The target was the IS110-like transposase N-terminal domain-containing protein from Alphaproteobacteria: MDNSLPQTVGIDISKATLDVFAHPAGDERQFANTVKGHKELVVWLGQWQIDRIAYEATGAYHRRLEQALADLPCVKLNPARARRFAQAAGTLAKTDKIDATILARMAATLQPPVRPAITPRQAKLAELISARDSLVRDKIAVQNQAKNLTIPLLKRQHKHRLDQIDRHIAQVDAEIAVSIAADPALTRRHQIISVPDSEVPQA

The starting design was an 85-residue minibinder: SEELEERAEQLLEMVGALMEQGMPPDELVDNIMELFSYNSPEEFLEVVEEAMKKIKPEEKPAMYAILLKLRRRVREKIEEEEAAQ

In silico complex, binder last:
């Protein structure tokens, strides 16, 4: 019956789970935030025509989900604006927590523009860049720890860790270069330049 | 359309909820204008006008007054954008 109505979907993303609500159908379901759970989510969404899928911009837990939803019309909502909408929608004004129902209502009511679908290649590049940033942070932390060491064994262990991190950064940088070379649009627009520090120049 | 009517009903719920919280009218209007800034002023004007059709001024005069403030603010924004290009 309700399969003929277009749906606006809200997803509350956490480390372990995805809480999902479809509006106006009113259906909700929880999935694991894993590759398997993402496949199950895509199958479950397939029962409807999807107008928008809304979730908050969180830095930690949505990358793999975005890849799984690459062919669907997703919008990443600003957390501050989502909180203001929740206040206006009669949800607890003091809560920082935004649930899937609120995100679905927000997207249906405010109709934010969907982002263009990301390609698997674009998603791969984004993950590589994020991993590189994480490795750089790890390097800085290990360097800082090493400054305070006096015992030769511990100094050697930290040096080996720094060498490993440097090798991993080099491997990630090589993979980034391969990804850019394989995509003519990325080659013209932006080049990743390998740098000794933590900065990546923008073209 | 059914989508326009639904959006108008959501707008009325939002205005009502903010009124119940005691939000001053000018702050309420600013909040709603910010929330709907995703849409062009012309698209939002349609939502506001549809919402005004759903209520009677004599039955809900405070809510209607807020909708009038919204309509005026959106019309002013349309005029500003037309004058800019």
């Amino acid at each position: 019956m309700d399969n003929s109505l277009p749906q606006t979907v809200g997803i509350d993303i956490s480390k372990a789970t995805l809480d999902v609500f479809a509006h106006p159908a009113g259906d909700e379901r929880q999935f694991a935030n894993t590759v398997k759970g993402h496949k199950e989510l895509v199958v479950w969404l397939g029962q409807w025509q999807i107008d928008r899928i809304a979730y908050e911009a969180t830095g930690a837990y949505h990358r793999r989900l975005e890849q799984a939803l690459a062919d669907l019309p997703c919008v990443k909502l600003n957390p501050a604006r989502a909180r203001r909408f929740a206040q206006a929608a009669g949800t607890l004004a003091k809560t920082d927590k935004i649930d899937a129902t609120i995100l679905a209502r927000m997207a249906a009511t405010l109709q934010p523009p969907v982002r263009p679908a990301i390609t698997p290649r674009q998603a791969k590049l984004a993950e590589l860049i994020s991993a590189r940033d994480s490795l750089v942070r790890d390097k800085i932390a290990v360097q800082n720890q090493a400054k305070n060491l006096t015992i030769p064994l511990l100094k050697r262990q930290h040096k080996h860790r720094l060498d490993q991190i440097d090798r991993h950064i080099a491997q990630v940088d090589a993979e980034i270069a391969v990804s850019i070379a394989a995509d003519p649009a990325l080659t013209r627009r932006h080049q990743i330049i390998s740098v000794p520090d933590s900065e990546v120049p923008q073209a | 359309s059914e989508e326009l009517e639904e959006r108008a009903e959501q707008l009325l719920e939002m205005v009502g909820a903010l009124m119940e919280q005691g939000m001053p009218p000018d702050e309420l209007v600013d909040n709603i204008m910010e929330l709907f800034s995703y849409n062009s002023p012309e698209e939002f004007l349609e939502v506001v006008e549809e919402a005004m059709k759903k209520i009677k001024p004599e039955e809900k005069p405070a809510m209607y007054a807020i909708l009038l403030k919204l309509r005026r603010r959106v019309r002013e924004k349309i005029e500003e954008e037309e004058a800019a290009q």

The site centred on the target's helical stretches R81–A89 and R105–L110 and the loop Q111–P113. The binder's first helix ran from target H23 and Q111 past T109 to A88 and Q87, while its second helix and the following loop met R81, R84, F85 and L110. All structures and binding outcomes here were computed, with no affinity measurements behind them. Each step modified the reference, meaning the best design so far.

The first step, L35I with N39L, was a large predicted regression. Binder L35, in the second helix, had packed against target R81, R84, F85 and L110, and loop residue N39 had hydrogen-bonded to the L110 backbone. The variant could not be placed reliably, and either replacement may have been responsible.

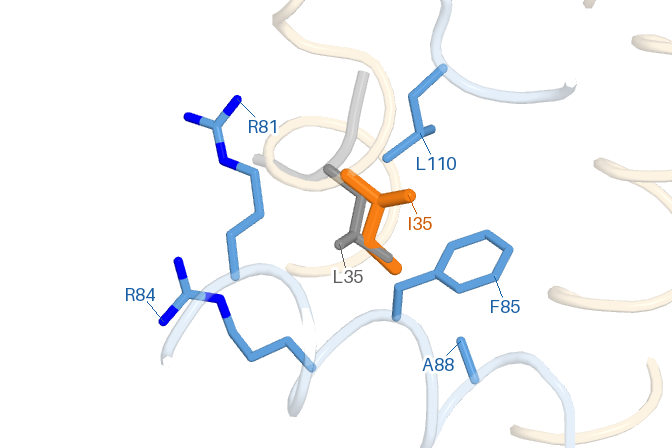
L35I overlaid on the earlier pose near target R81, R84, F85 and L110, with the old side chain gray, the new one orange and target residues blue. Here and below, any dashes link polar atoms that lie close in one sampled model; the text goes by what most predictions agree on, which may be fewer bonds.

In silico, Q10M with E13Y improved affinity, and the pair was carried forward. In the binder's first helix, M10 kept glutamine's contact with target T109 and added A89 and L92. Y13 traded a salt bridge with target R105 for packing on A89 and L92 and hydrogen bonds to T91. Both plausibly suited this largely nonpolar patch, though neither was tested alone.

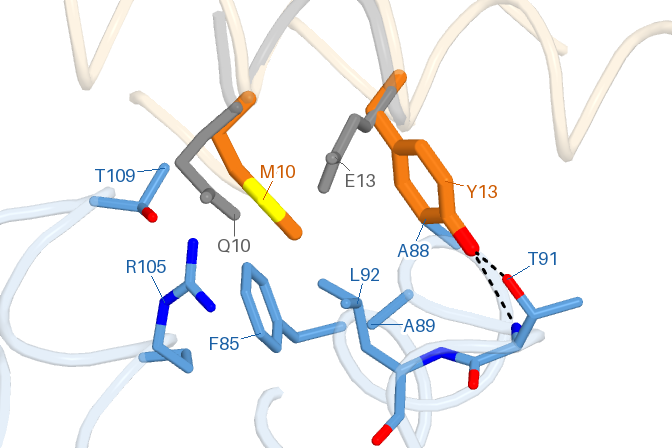
Q10M and E13Y beside target A89, T91, L92, R105 and T109.

I'd call L35M a loser for predicted binding. Methionine kept leucine's packing on target R84, F85 and L110 and added a backbone hydrogen bond to R81, but the pose shifted. The contacts did not explain the decline; leucine's shape may simply have fitted better.

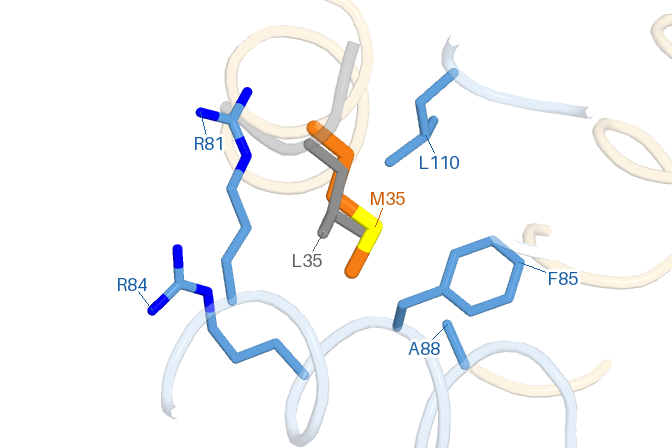
L35M beside target R81, R84, F85 and L110.

With R7Q and N39L, the binder was predicted to bind far less tightly. Binder R7, in the first helix, had hydrogen-bonded to target Q111 and the T109 backbone, and N39 to the Q111 backbone. No dependable pose emerged. Leucine's side chain cannot hydrogen-bond, but N39L was again not isolated.

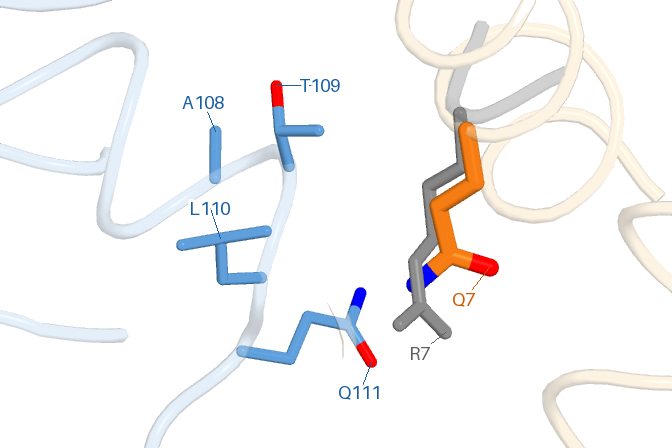
R7Q overlaid on the earlier pose near target T109 and Q111.

The thing to know about E3Q with E34D was that it strengthened the modelled interaction, becoming the reference. Near the binder's N-terminus, Q3 kept the hydrogen bond to target Q111 and added one to D51, which glutamate's charge would tend to repel. In the second helix, the shorter D34 kept the salt bridge to target R84 and gained a backbone hydrogen bond to R81. Either could have supplied the benefit.

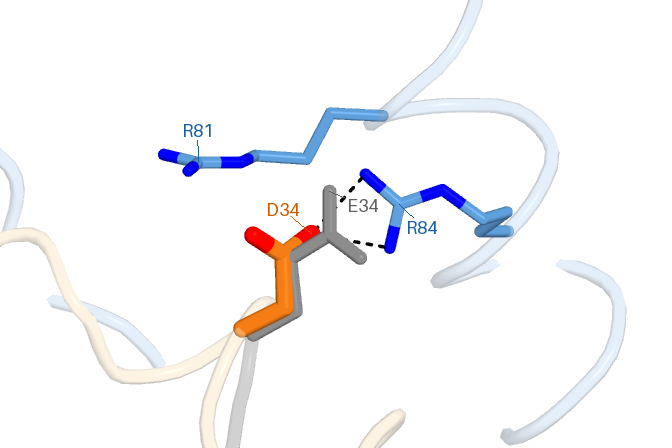
E34D beside target R81 and R84.

The computed verdict on D34Q with L35Y was sharply reduced binding, with no reliable pose. Glutamine removed the charge that paired with target R84, while tyrosine put a bulky ring where leucine had rested on R84 and F85. Either might have unsettled the second helix.

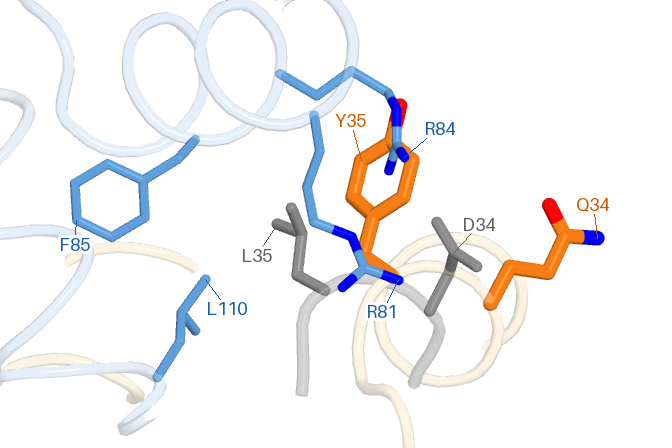
D34Q and L35Y overlaid on the earlier pose near target R81, R84 and F85.

Y13F with L35E was a large step back in predicted binding and left the pose uncertain. Binder Y13 had packed on target A89 and, in this reference, hydrogen-bonded to its backbone. Phenylalanine lacked the hydroxyl, and glutamate brought a charge to the position facing target F85, probably a poor setting for it.

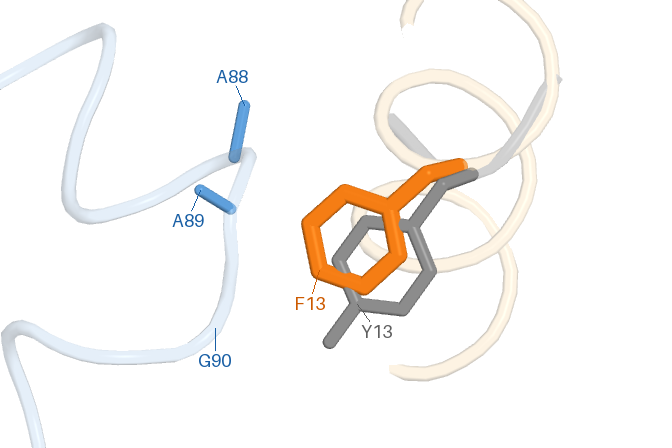
Y13F overlaid on the earlier pose near target A88, A89 and G90.

In silico, affinity fell steeply with Y13L and L35F, and the binder's position was again unresolved. Both side chains were hydrophobic, but one gave up the ring and hydroxyl at target A89 and the other added bulk against R84 and F85. Nonpolar character alone seemed insufficient.

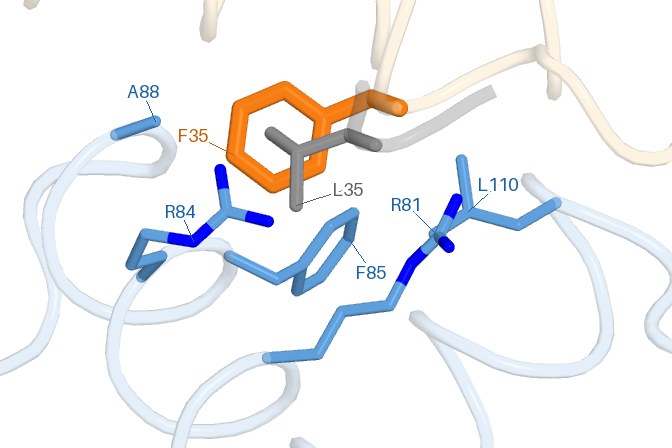
L35F beside target R81, R84, F85 and L110.

I'd count E6R as a loss for predicted binding. The first-helix glutamate had hydrogen-bonded to target H23, whereas arginine only grazed target L5. Binder Q3 also lost its bond to target D51. A hydrogen-bond acceptor probably suited the histidine better than a long cation.

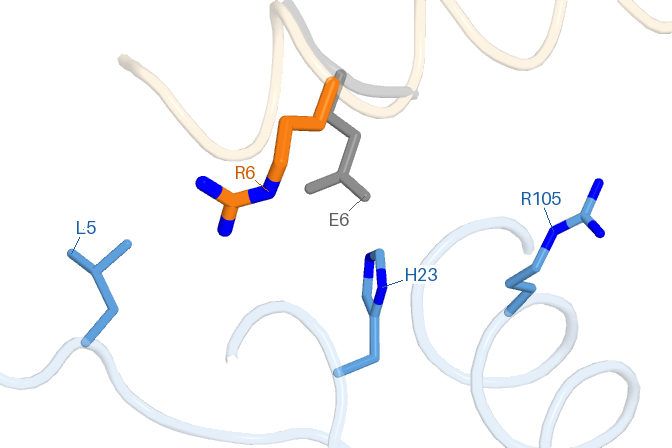
E6R beside target L5, H23 and R105.

With A17S, the modelled binder appeared to hold the target more tightly, and the replacement was kept. Alanine, in the first helix, had scarcely reached target A88, while serine hydrogen-bonded to its backbone. The hydroxyl likely supplied a polar contact with little added bulk.

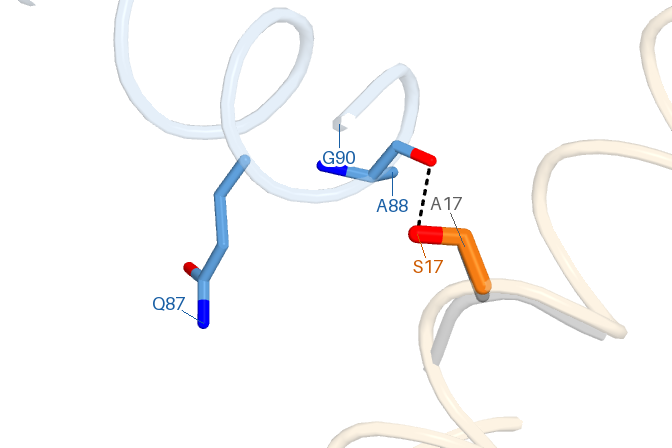
A17S beside target Q87, A88 and G90.

Y13F with S37D weakened the predicted interaction. Binder F13 still packed on target A89 but lost tyrosine's contact with L92 and hydrogen bond to T91. In the binder's loop, D37 only brushed target R81, to which serine had hydrogen-bonded, so opposite charges did not guarantee a salt bridge. Either loss could have mattered.

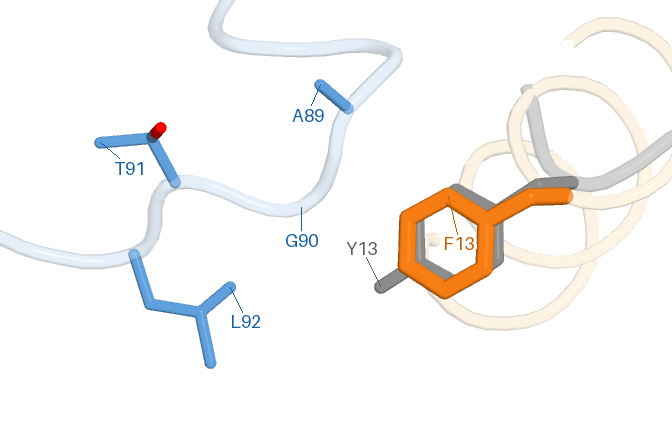
Y13F beside target A89, T91 and L92.

The verdict on Y13R with L35Y was much poorer predicted binding, without a trustworthy pose. Arginine placed a charge where the binder's ring had covered target A89 and L92, and tyrosine may have crowded R84 and F85. Their effects could not be separated.

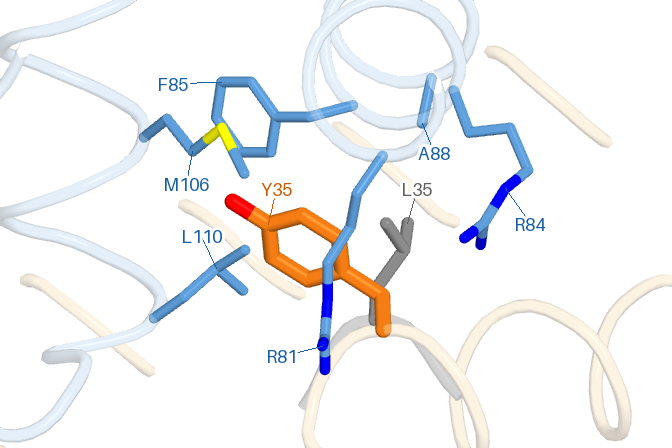
L35Y overlaid on the earlier pose near target R81, R84, F85 and L110.

E6Q with R7V was a large regression in the model. Binder Q6 had no lasting contact in place of glutamate's bond to target H23. V7 merely skimmed target A108 and T109, lacking arginine's reach and its hydrogen bonds to T109 and Q111. The binder's Q3 bond to D51 and its L35 and N39 bonds also disappeared, apparently outweighing new contacts from M14 and D34.

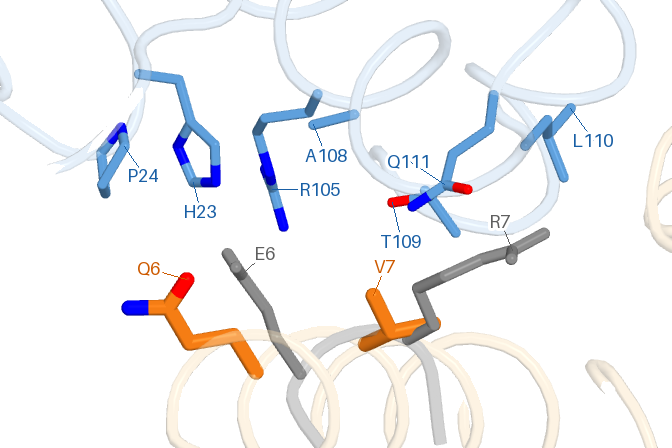
E6Q and R7V beside target H23, A108, T109 and Q111.

In silico, M14F lowered affinity greatly. The first-helix ring kept methionine's packing on target F85 and A88 and added A89, and binder N31, D34 and Y38 gained contacts with target R84 or R81. However, binder Q3 lost its bond to D51, E6 its bond to H23, and R7 its packing on T109. The rigid ring may have levered that end of the helix away.

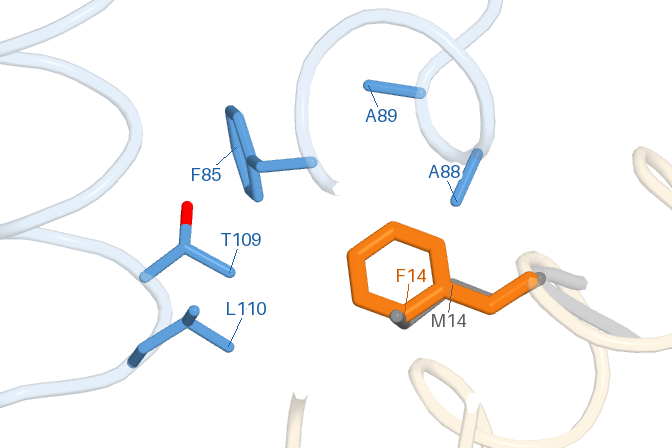
M14F beside target F85, A88 and A89, with the old binder laid onto the new pose.

I'd call L18M with Q21N a setback for predicted binding. Late in the binder's first helix, M18 packed on target A88 as leucine had, and M14 gained contact with A89. N21, however, lost glutamine's hydrogen bonds to the side chain and backbone of target Q87. Asparagine was probably too short, although M18 could also have contributed.

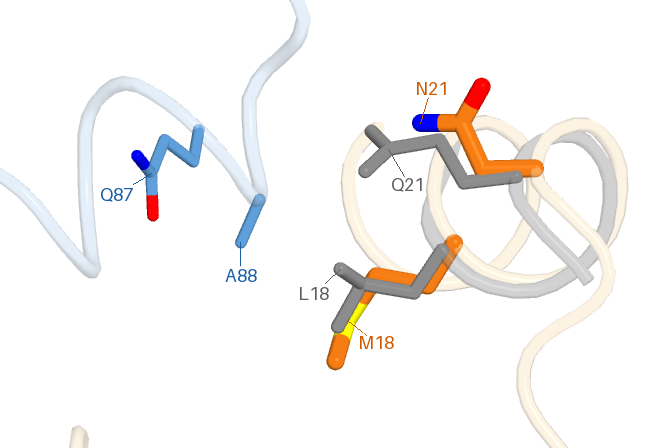
L18M and Q21N beside target Q87 and A88.

With Y38Q, the binder was expected to bind less tightly. The loop tyrosine had packed against target R81, L110, P112 and P113, whereas glutamine made only glancing contacts and none with L110. A new salt bridge from binder D34 to R81 apparently did not make up for the broad aromatic face, a natural partner for prolines.

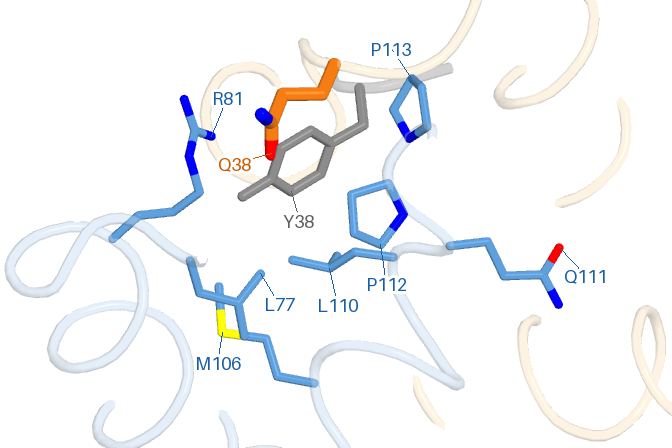
Y38Q beside target R81, L110, P112 and P113.

Q3M with L35N greatly weakened the modelled interaction, and no convincing pose remained. Methionine could not reproduce glutamine's hydrogen bonds to target D51 and Q111, and asparagine offered a small polar group where leucine had packed on R84 and F85. Either mismatch might have sufficed.

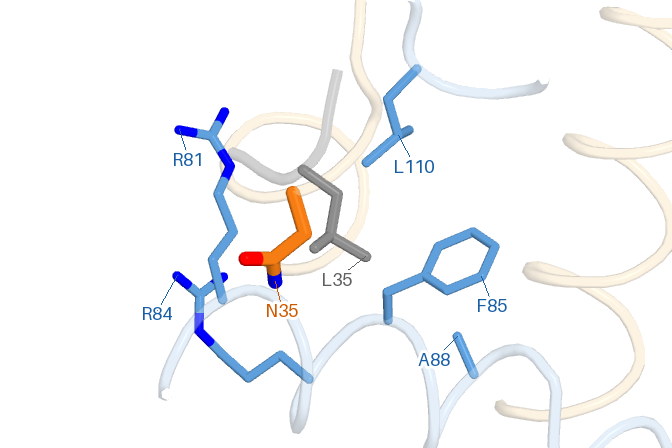
L35N overlaid on the earlier pose near target R81, R84, F85 and L110.

The predicted verdict on R7K was severely reduced binding. Lysine kept the charge, packing and hydrogen bond at target Q111, but lost both the packing and the backbone bond at T109. Binder Q3 lost its bonds to D51 and Q111, and E6 its bond to H23. Arginine's branched tip, able to bond in several directions, probably held this end of the helix in place.

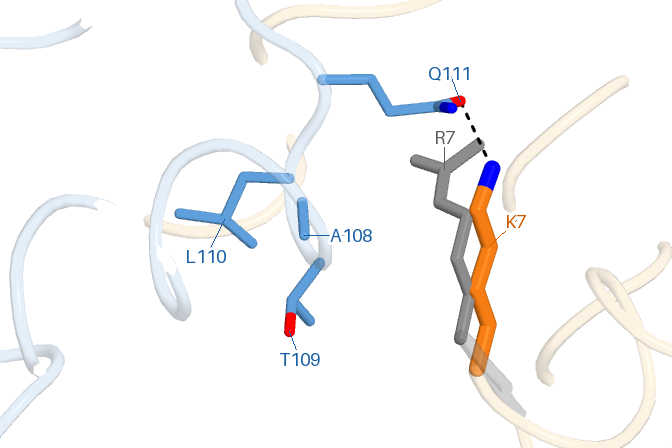
R7K beside target A108, T109, L110 and Q111.

The best design carried E3Q, Q10M, E13Y, A17S and E34D, and had a confidently modelled interface and far better predicted binding than the start: SEQLEERAEMLLYMVGSLMEQGMPPDELVDNIMDLFSYNSPEEFLEVVEEAMKKIKPEEKPAMYAILLKLRRRVREKIEEEEAAQ

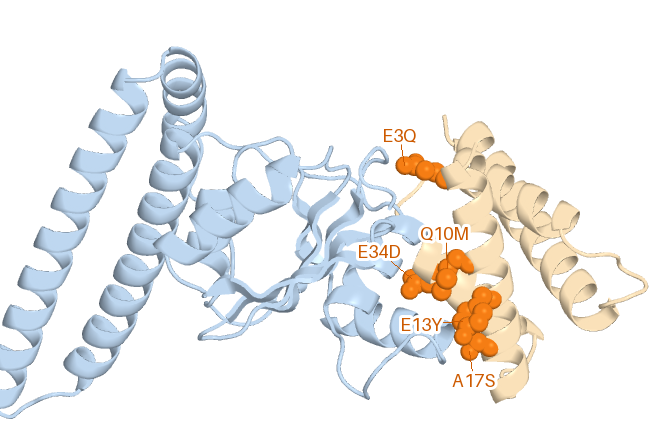
The final complex, with the target pale blue, the binder pale orange and side chains that differ from the start as orange spheres.

For this target, the predictions favored a binder whose first helix began with a polar network: Q3 for target D51 and Q111, E6 for H23, and arginine specifically at position 7 for T109 and Q111. Further along, they favored flexible, nonpolar M10 and M14 over target F85, A88, A89 and L92, with Y13 offering both a ring and a hydroxyl near T91. Small, polar S17 suited the target's A88 backbone, and the longer Q21 reached Q87.

In the binder's second helix and loop, they favored acidic D34 for target R84, leucine at 35 against R84 and F85, and aromatic Y38 against L110, P112 and P113. Binder S37 and N39 supplied hydrogen bonds, though neither was varied alone, and F36 packed on target T109 and L110 but went untested. Every variant that replaced L35 fared worse, although only methionine was tried by itself. The predictions also argued against a positive charge at binder position 6, lysine at 7, a bulky ring at 14 and giving up the ring at 38.